A patch that mixes greasy side chains, charges and exposed backbone asks a binder to bury the first while finding partners for the other two. The target, a DUF370 domain-containing protein from Bacillales, offers such a patch to an antibody Fv. All structures and outcomes here are computed, and none has been confirmed by experiment.

Target: MFIHLGGEKIIRAAELIAIFDLSMEKTSKISKQFISHAEKEKKIEMIGEEDSKSLVVTINKIYYSPISSSTLKKRAHQLWMN

Starting heavy and light chains: VH: QVQLVQSGAEVKKPGSSVKVSCKASGGNFKSSRFSWVRQAPGQGLEWMGSIYPLTDLTNYAQKFQGRVTITADESTSTAYMELSSLRSEDTAVYYCARTYNYYFTHWGQGTLVTVSS VL: DIQMTQSPSSVSASVGDRVTITCRASQGDPKYFNWYQQKPGKAPKLLIYAASTLQSGVPSRFSGSGSGTDFTLTISSLQPEDFATYYCQQSLDDYTFGQGTKVEIK

The predicted pose of the binder on its target:
């Protein structure tokens, strides 16, 4: 079971911990604190040269993805419906 | 197209501080990471520290811990490096660089800081 | 701290020569190992990232290899614009540069 994060990057659904919207006005204080802690502990990978729309936290890495958080959440949710 | 434009050269006295700016254009400032690297005359490259503007998380090289402060202003897409308690051995060109996946893809033009009496 | 030993410190070479620069790290991971070129009065320029991947716009005469703790940058046929200083860099634990290798006209 895989989720496409953009470009050539795919991850296993089991690796997924969280998906965050990178909108400035929608990034809560709790989300910033979680992201900051995760950034201390995990390597970061930027996907492509495009502006990032979402930040994806996995077991081993953090990804800056050009795909929206709503799209990625739909992809993750649809895998569970099957 | 990412571009990094730094503030101009400075002459400083020992014991003072310097603050160098790095204005970024092209690309997403919030999702980028920025680093500061210096080079003394005739010497190699030395990483000083980095910032993640999204969270304001900083990471400083041990050598500079306590003397360097790196900040970012998302509203102006500008990163800053301030080095305090300047000494003559701090005379160097100071570069800002966009950090992408743990390598420095784009570099500012450099800022010469001269520390002399 | 990851210590980096780059050799040689300088090399004198002619246009068309094959130039090899080596870097030894106290700890290494190819995913976090990079090479830069710097010309006098200019900012460094990324050549190779992840040990062997050429940055966009870098000529194919540049190549990188290595694993574990030993890494190599090779210029297969030296050109006039390649006379510069070259730096290796690890990013496994913070960022450390080698001391540089100056490639000069013979």
């Amino acid at each position: 079971m895989f989720i496409h994060l953009g470009g050539e990057k795919i991850i296993r659904a089991a690796e997924l911990i969280a998906i965050f919207d990178l909108s400035m006005e929608k990034t809560s204080k709790i989300s910033k604190q979680f992201i900051s802690h995760a950034e201390k502990e995990k390597k970061i990978e930027m996907i492509g040269e495009e502006d990032s729309k979402s930040l994806v936290v996995t077991i081993n890495k953090i990804y800056y993805s050009p795909i929206s958080s709503s799209t990625l959440k739909k992809r993750a949710h649809q895998l569970w419906m099957n | 197209q990412v571009q990094l434009v730094q503030s101009g050269a400075e002459v400083k006295k020992p014991g003072s501080s310097v603050k160098v700016s790095c204005k970024a254009s092209g690309g997403n400032f919030k999702s980028s990471r920025f680093s500061w690297v210096r080079q003394a005359p005739g010497q190699g490259l030395e990483w000083m520290g980095s910032i993640y503007p999204l969270t304001d998380l900083t990471n400083y090289a041990q050598k500079f811990q306590g003397r360097v402060t790196i900040t970012a202003d998302e509203s102006t897409s500008t990163a800053y490096m301030e080095l305090s308690s300047l000494r003559s051995e701090d005379t160097a060109v100071y570069y800002c660089a966009r950090t992408y996946n743990y390598y420095f893809t784009h570099w500012g033009q450099g800022t010469l800081v001269t520390v002399s009496s | 701290d990851i210590q980096m030993t780059q050799s040689p410190s300088s090399v004198s070479a002619s246009v068309g020569d094959r130039v090899t620069i080596t870097c030894r790290a106290s700890q290494g991971d190819p995913k976090y190992f990079n090479w830069y070129q710097q010309k006098p009065g200019k900012a460094p320029k990324l050549l190779i990232y992840a040990a062997s991947t050429l940055q966009s716009g870098v000529p194919s005469r540049f190549s990188g290899s290595g694993s574990g703790t030993d890494f190599t940058l090779t210029i297969s046929s030296l050109q006039p614009e390649d006379f510069a200083t070259y730096y290796c860099q690890q990013s496994l634990d913070d960022y450390t540069f080698g001391q540089g290798t100056k490639v000069e006209i013979k």

Numbering runs sequentially along each chain. The parent sequence is the best design so far.

## Trial 1

Problem: Only predicted gains in binding count. Does heavy-chain G27H/S31K/N101H with light-chain L92W qualify?

Solution: It doesn't; predicted binding drops sharply, and no reliable pose emerges. In the parent, heavy-chain N101 hydrogen-bonds to the backbone of target M46, and S31 rests against target Y64. Larger side chains may not fit there.

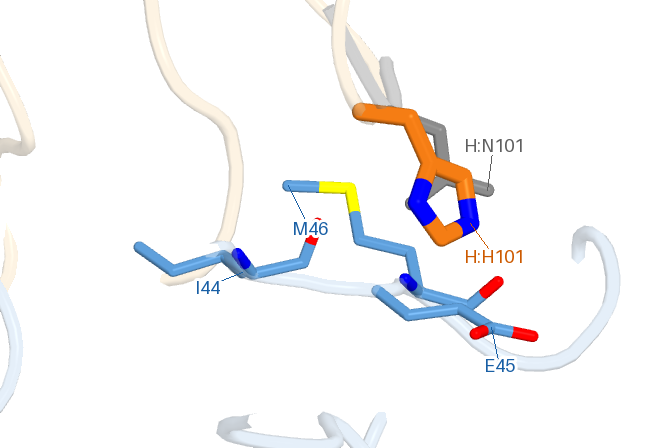
Heavy-chain N101H overlaid on the parent pose near target I44, E45 and M46, with the old side chain gray, the new orange and the target blue. The close-ups each come from a single predicted structure, whose polar contacts are dashed; the description keeps to bonds found in a majority of the models.

## Trial 2

Problem: Is the binder improved by heavy-chain Y52F/Y102N with light-chain Y32N/L92F?

Solution: It appears not; predicted binding worsens greatly, with no dependable pose. Three tyrosines go at once: heavy-chain Y52 lay against target E39 and I44, heavy-chain Y102 against K43 and I44, and light-chain Y32 against K43. Losing two of those rings plausibly costs packing.

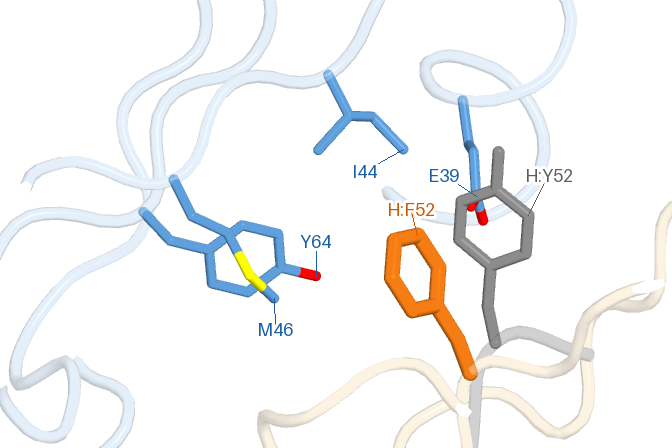
Heavy-chain Y52F near target E39, I44, M46 and Y64.

## Trial 3

Problem: Is binding better after heavy-chain S32M/F104P with light-chain D94G, or not?

Solution: Far better, by prediction, and this becomes the parent sequence. None of the new residues holds a lasting target contact, so the effect may be indirect, through loop shape. Heavy-chain K30 gains packing on target T27 and a backbone hydrogen bond to Y64, while heavy-chain Y52 reaches target I35.

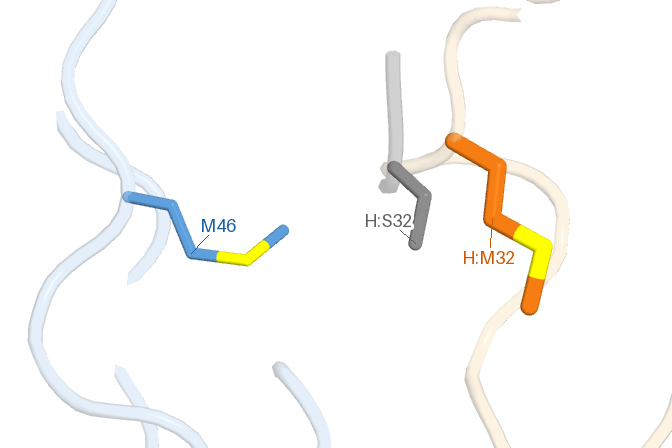
Heavy-chain S32M near target M46.

## Trial 4

Problem: Is heavy-chain N28Y/S31R/T55Y better than, worse than or the same as the parent?

Solution: Much worse, as modelled. R31 gains a salt bridge to target E25 and bonds to the backbone of L22 and S52. However, Y28 loses the asparagine's bonds to that same backbone, and Y55 loses the threonine's bond to target S36. A new charge pair does not guarantee a gain.

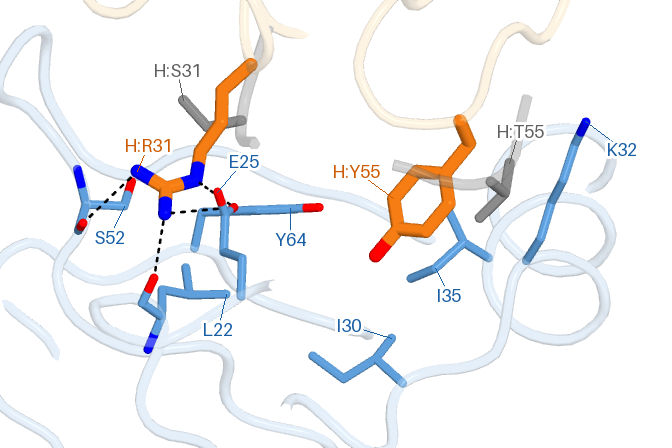
Heavy-chain T55Y/S31R near target L22, E25, K32, I35 and Y64.

## Trial 5

Problem: Is binding worse or better with heavy-chain N28T/S31A/R33G/L57S?

Solution: Predicted binding is far worse. G33 gives up a salt bridge to target E39. S57 trades packing on target S36, E39 and K40 for a hydrogen bond to S36. Although A31 adds contact with target M46, the smaller side chains probably leave this surface poorly covered.

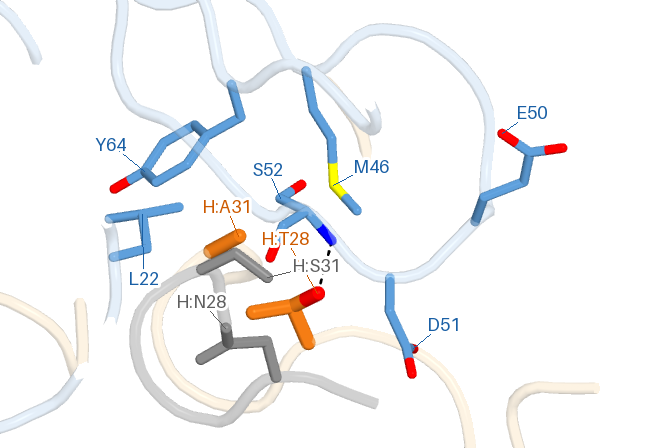
Heavy-chain N28T/S31A near target L22, M46, D51, S52 and Y64.

## Trial 6

Problem: Would heavy-chain N28T/S31A/P104L with light-chain Y32F help or hurt?

Solution: Hurt, badly, in the prediction. Heavy-chain A31 and light-chain F32 keep their neighbors, but heavy-chain T28 bonds to target D51 without reaching the backbone of L22 and S52. Threonine may be too short, and losing the proline may also reshape heavy-chain CDR3.

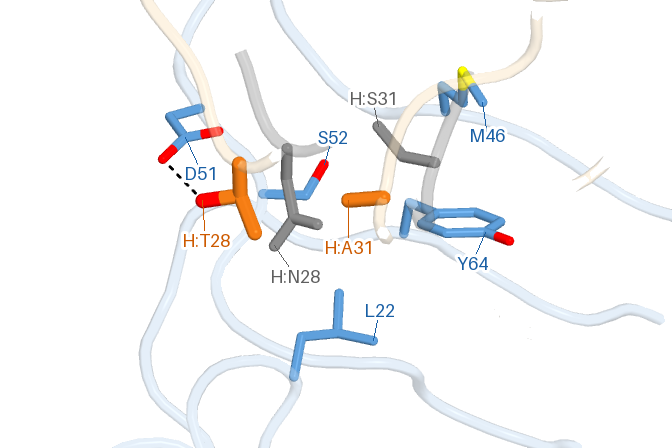
Heavy-chain N28T/S31A near target L22, D51, S52 and Y64.

## Trial 7

Problem: Does heavy-chain L54I/T55D/Y100N qualify as a gain?

Solution: It doesn't; computed binding falls steeply and the pose is uncertain. Y100 both packed against target M46 and G48 and bonded to their backbone, a double job that likely exceeds asparagine's reach. D55 also puts a charge where threonine touched greasy target I35.

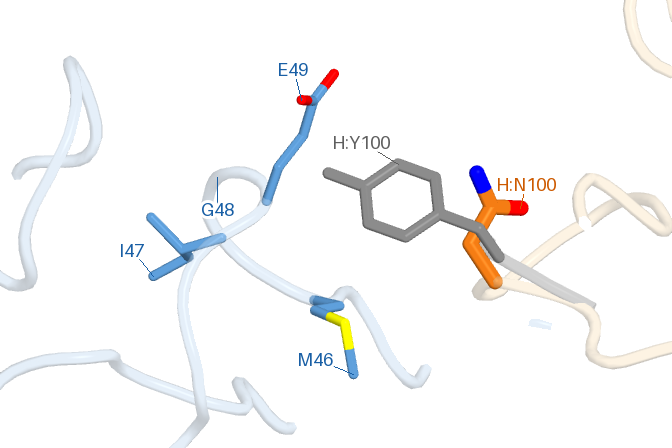
Heavy-chain Y100N overlaid on the parent pose near target M46, I47, G48 and E49.

## Trial 8

Problem: Is the binder improved by heavy-chain N28T/R33G/L57S with light-chain F33L?

Solution: Apparently not; predicted binding is much worse, without a trustworthy pose. The heavy-chain mutations repeat from trial 5, again removing the arginine and leucine that met target E39. Light-chain F33 had no stable target contact to lose.

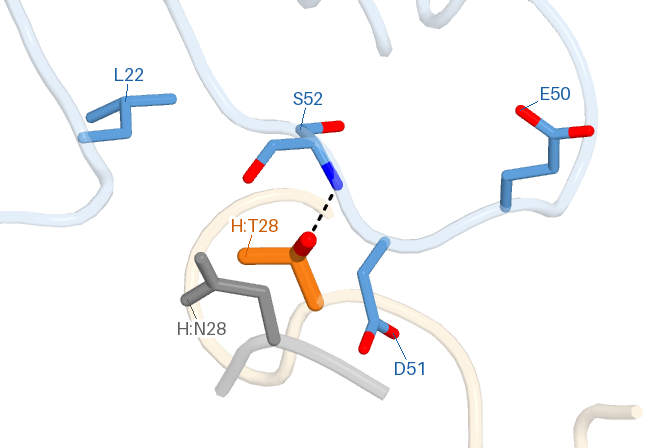
Heavy-chain N28T near target L22, E50, D51 and S52.

## Trial 9

Problem: Is binding better after heavy-chain L54M/L57I/Y100I, or not?

Solution: Not; it is predicted to be far worse, and the pose is unresolved. The first two mutations keep greasy side chains, but I100 has no hydroxyl to offer the backbone of target M46 and G48, a plausible cause.

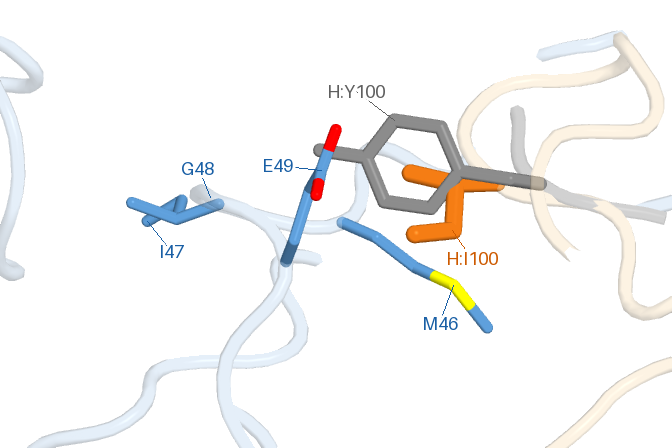
Heavy-chain Y100I near target M46, I47, G48 and E49.

## Trial 10

Problem: Is heavy-chain D56G/L57S/P104Y with light-chain T53S better, worse or the same?

Solution: Far worse, by computation. Of these positions only heavy-chain 57 touches the target consistently, and serine again swaps broad packing for a bond to target S36. Heavy-chain T55 loses its own bond to S36, suggesting that the serine merely takes over a partner.

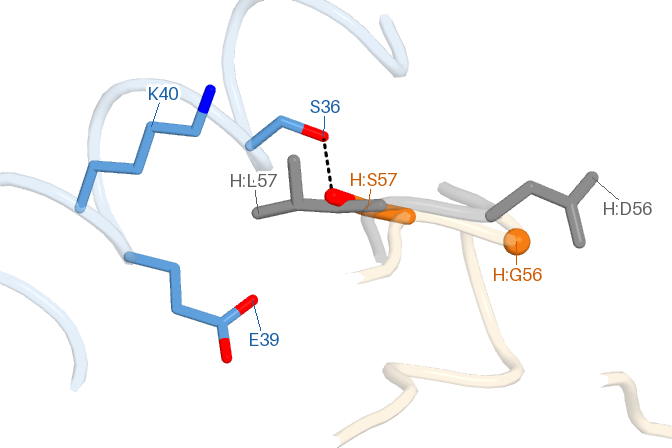
Heavy-chain L57S/D56G near target S36, E39 and K40.

## Trial 11

Problem: Is binding worse or better with heavy-chain R33H/Y52I/T55K/L57V?

Solution: Better, as predicted, and this becomes the parent sequence. H33 gives up the salt bridge to target E39 but packs against I44, M46 and Y64 and bonds to Y64, taking over contacts that the smaller I52 relinquishes. K55 lies along target K32 and I35 and bonds to the backbone of S28 and I30, as suits a long chain with a polar tip. V57 covers target K32, I35 and S36. No single mutation can claim the gain.

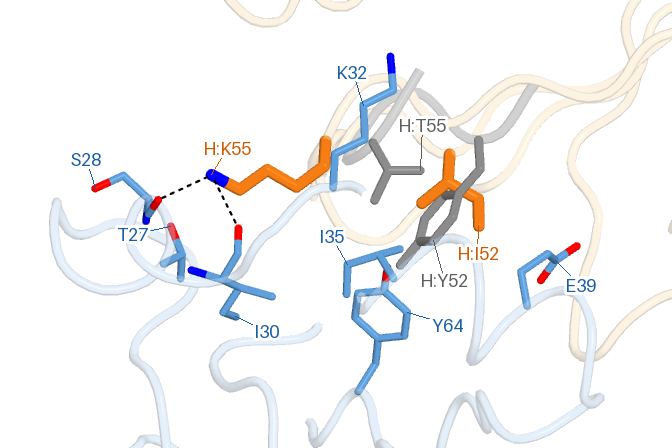
Heavy-chain T55K/Y52I near target S28, I30, K32, I35, E39 and Y64.

## Trial 12

Problem: Would heavy-chain Y100T/Y102R with light-chain L92M help or hurt?

Solution: Hurt; predicted binding collapses, leaving no credible pose. The two tyrosines covered target E39, K42, I44, M46 and G48. Threonine is probably too short, and arginine may be repelled by target K42.

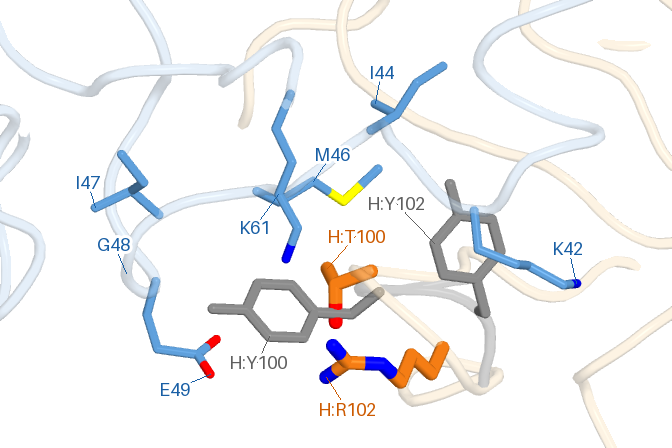
Heavy-chain Y102R/Y100T overlaid on the parent pose near target K42, I44, M46 and G48.

## Trial 13

Problem: Does heavy-chain G27Y/D56S/R98Q with light-chain Y95S make the cut?

Solution: It doesn't; expected binding drops heavily and no firm pose is found. Heavy-chain D56 bonded to target K32 through its own backbone, which serine retains, and the others only grazed the target. These contacts do not explain the loss.

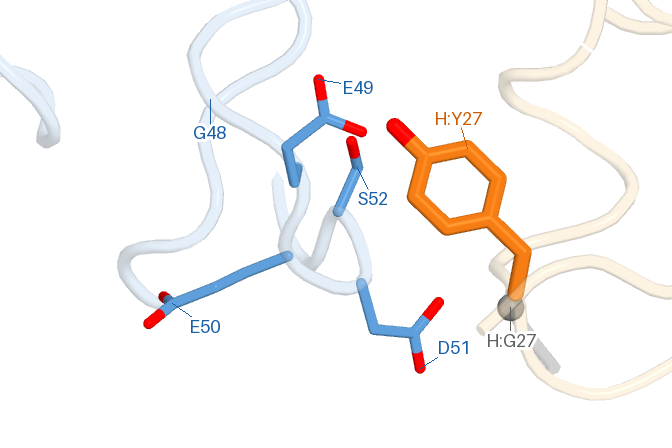
Heavy-chain G27Y overlaid on the parent pose near target E49, E50, D51 and S52.

## Trial 14

Problem: Is the binder improved by heavy-chain H33M/I52Y/K55L/V57W?

Solution: It appears not; predicted binding hardly changes, so the parent stays. M33 loses most of the histidine's contacts, but Y52 bonds to target E39 and regains I44. L55 packs against target I35 and L55, and W57 covers I35, S36 and E39. Gains and losses seem to balance.

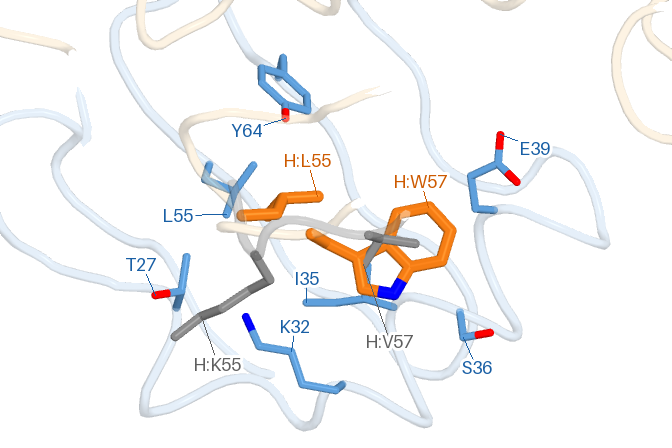
Heavy-chain K55L/V57W near target K32, I35, S36, E39 and L55.

## Trial 15

Problem: Is binding better after heavy-chain D56R/V57G/Y100E with light-chain S91T, or not?

Solution: Not; the prediction is far worse, with the pose in doubt. Heavy-chain G57 removes the side chain covering target I35 and S36. Heavy-chain E100 replaces a ring and hydrogen-bond donor with a negative charge, likely unwelcome near target E49.

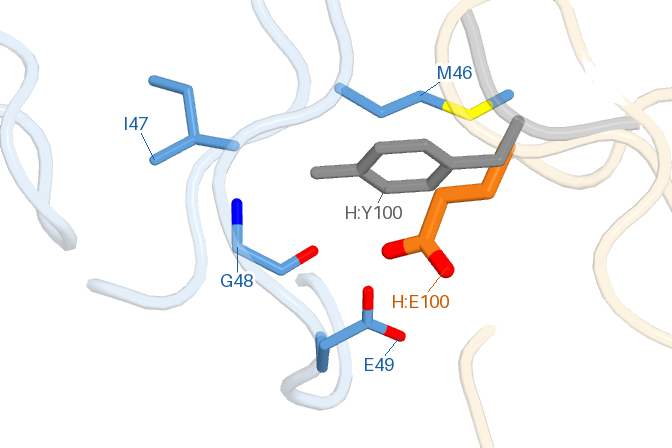
Heavy-chain Y100E overlaid on the parent pose near target M46, I47, G48 and E49.

## What this target wants

The best design comes from trial 11, carrying heavy-chain S32M/R33H/Y52I/T55K/L57V/F104P and light-chain D94G. It has a confidently modelled interface and is predicted to bind far better than the start.

Best design: VH: QVQLVQSGAEVKKPGSSVKVSCKASGGNFKSMHFSWVRQAPGQGLEWMGSIIPLKDVTNYAQKFQGRVTITADESTSTAYMELSSLRSEDTAVYYCARTYNYYPTHWGQGTLVTVSS VL: DIQMTQSPSSVSASVGDRVTITCRASQGDPKYFNWYQQKPGKAPKLLIYAASTLQSGVPSRFSGSGSGTDFTLTISSLQPEDFATYYCQQSLDGYTFGQGTKVEIK

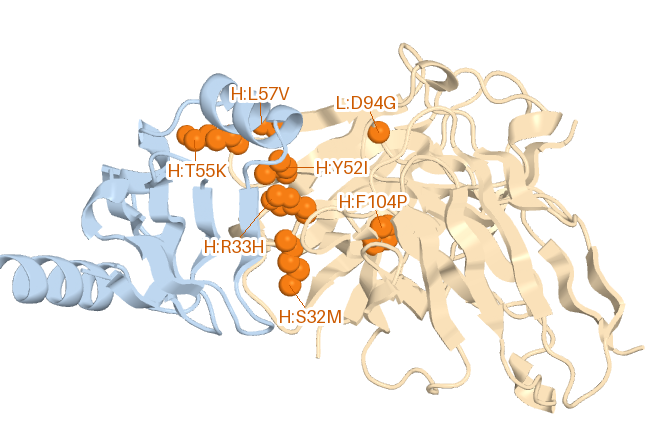
The final complex, with the target pale blue, the binder pale orange and side chains that differ from the start as orange spheres.

The predictions favor keeping heavy-chain Y100, N101 and Y102, which pack along the target's K42 to G48 stretch and bond to its backbone. They also favor heavy-chain N28 for backbone bonding at target S52 and a small residue at heavy-chain 31 against target Y64.

Heavy-chain 33, 52, 55 and 57 allow more than one combination, apparently provided they cover target I35, E39 and I44. Histidine, isoleucine, lysine and valine serve together, and a salt bridge to E39 is dispensable.

The predictions disfavor serine or glycine at heavy-chain 57 and every tested replacement of the two heavy-chain CDR3 tyrosines at 100 and 102. Since mutations always came in groups, each of these preferences remains an inference.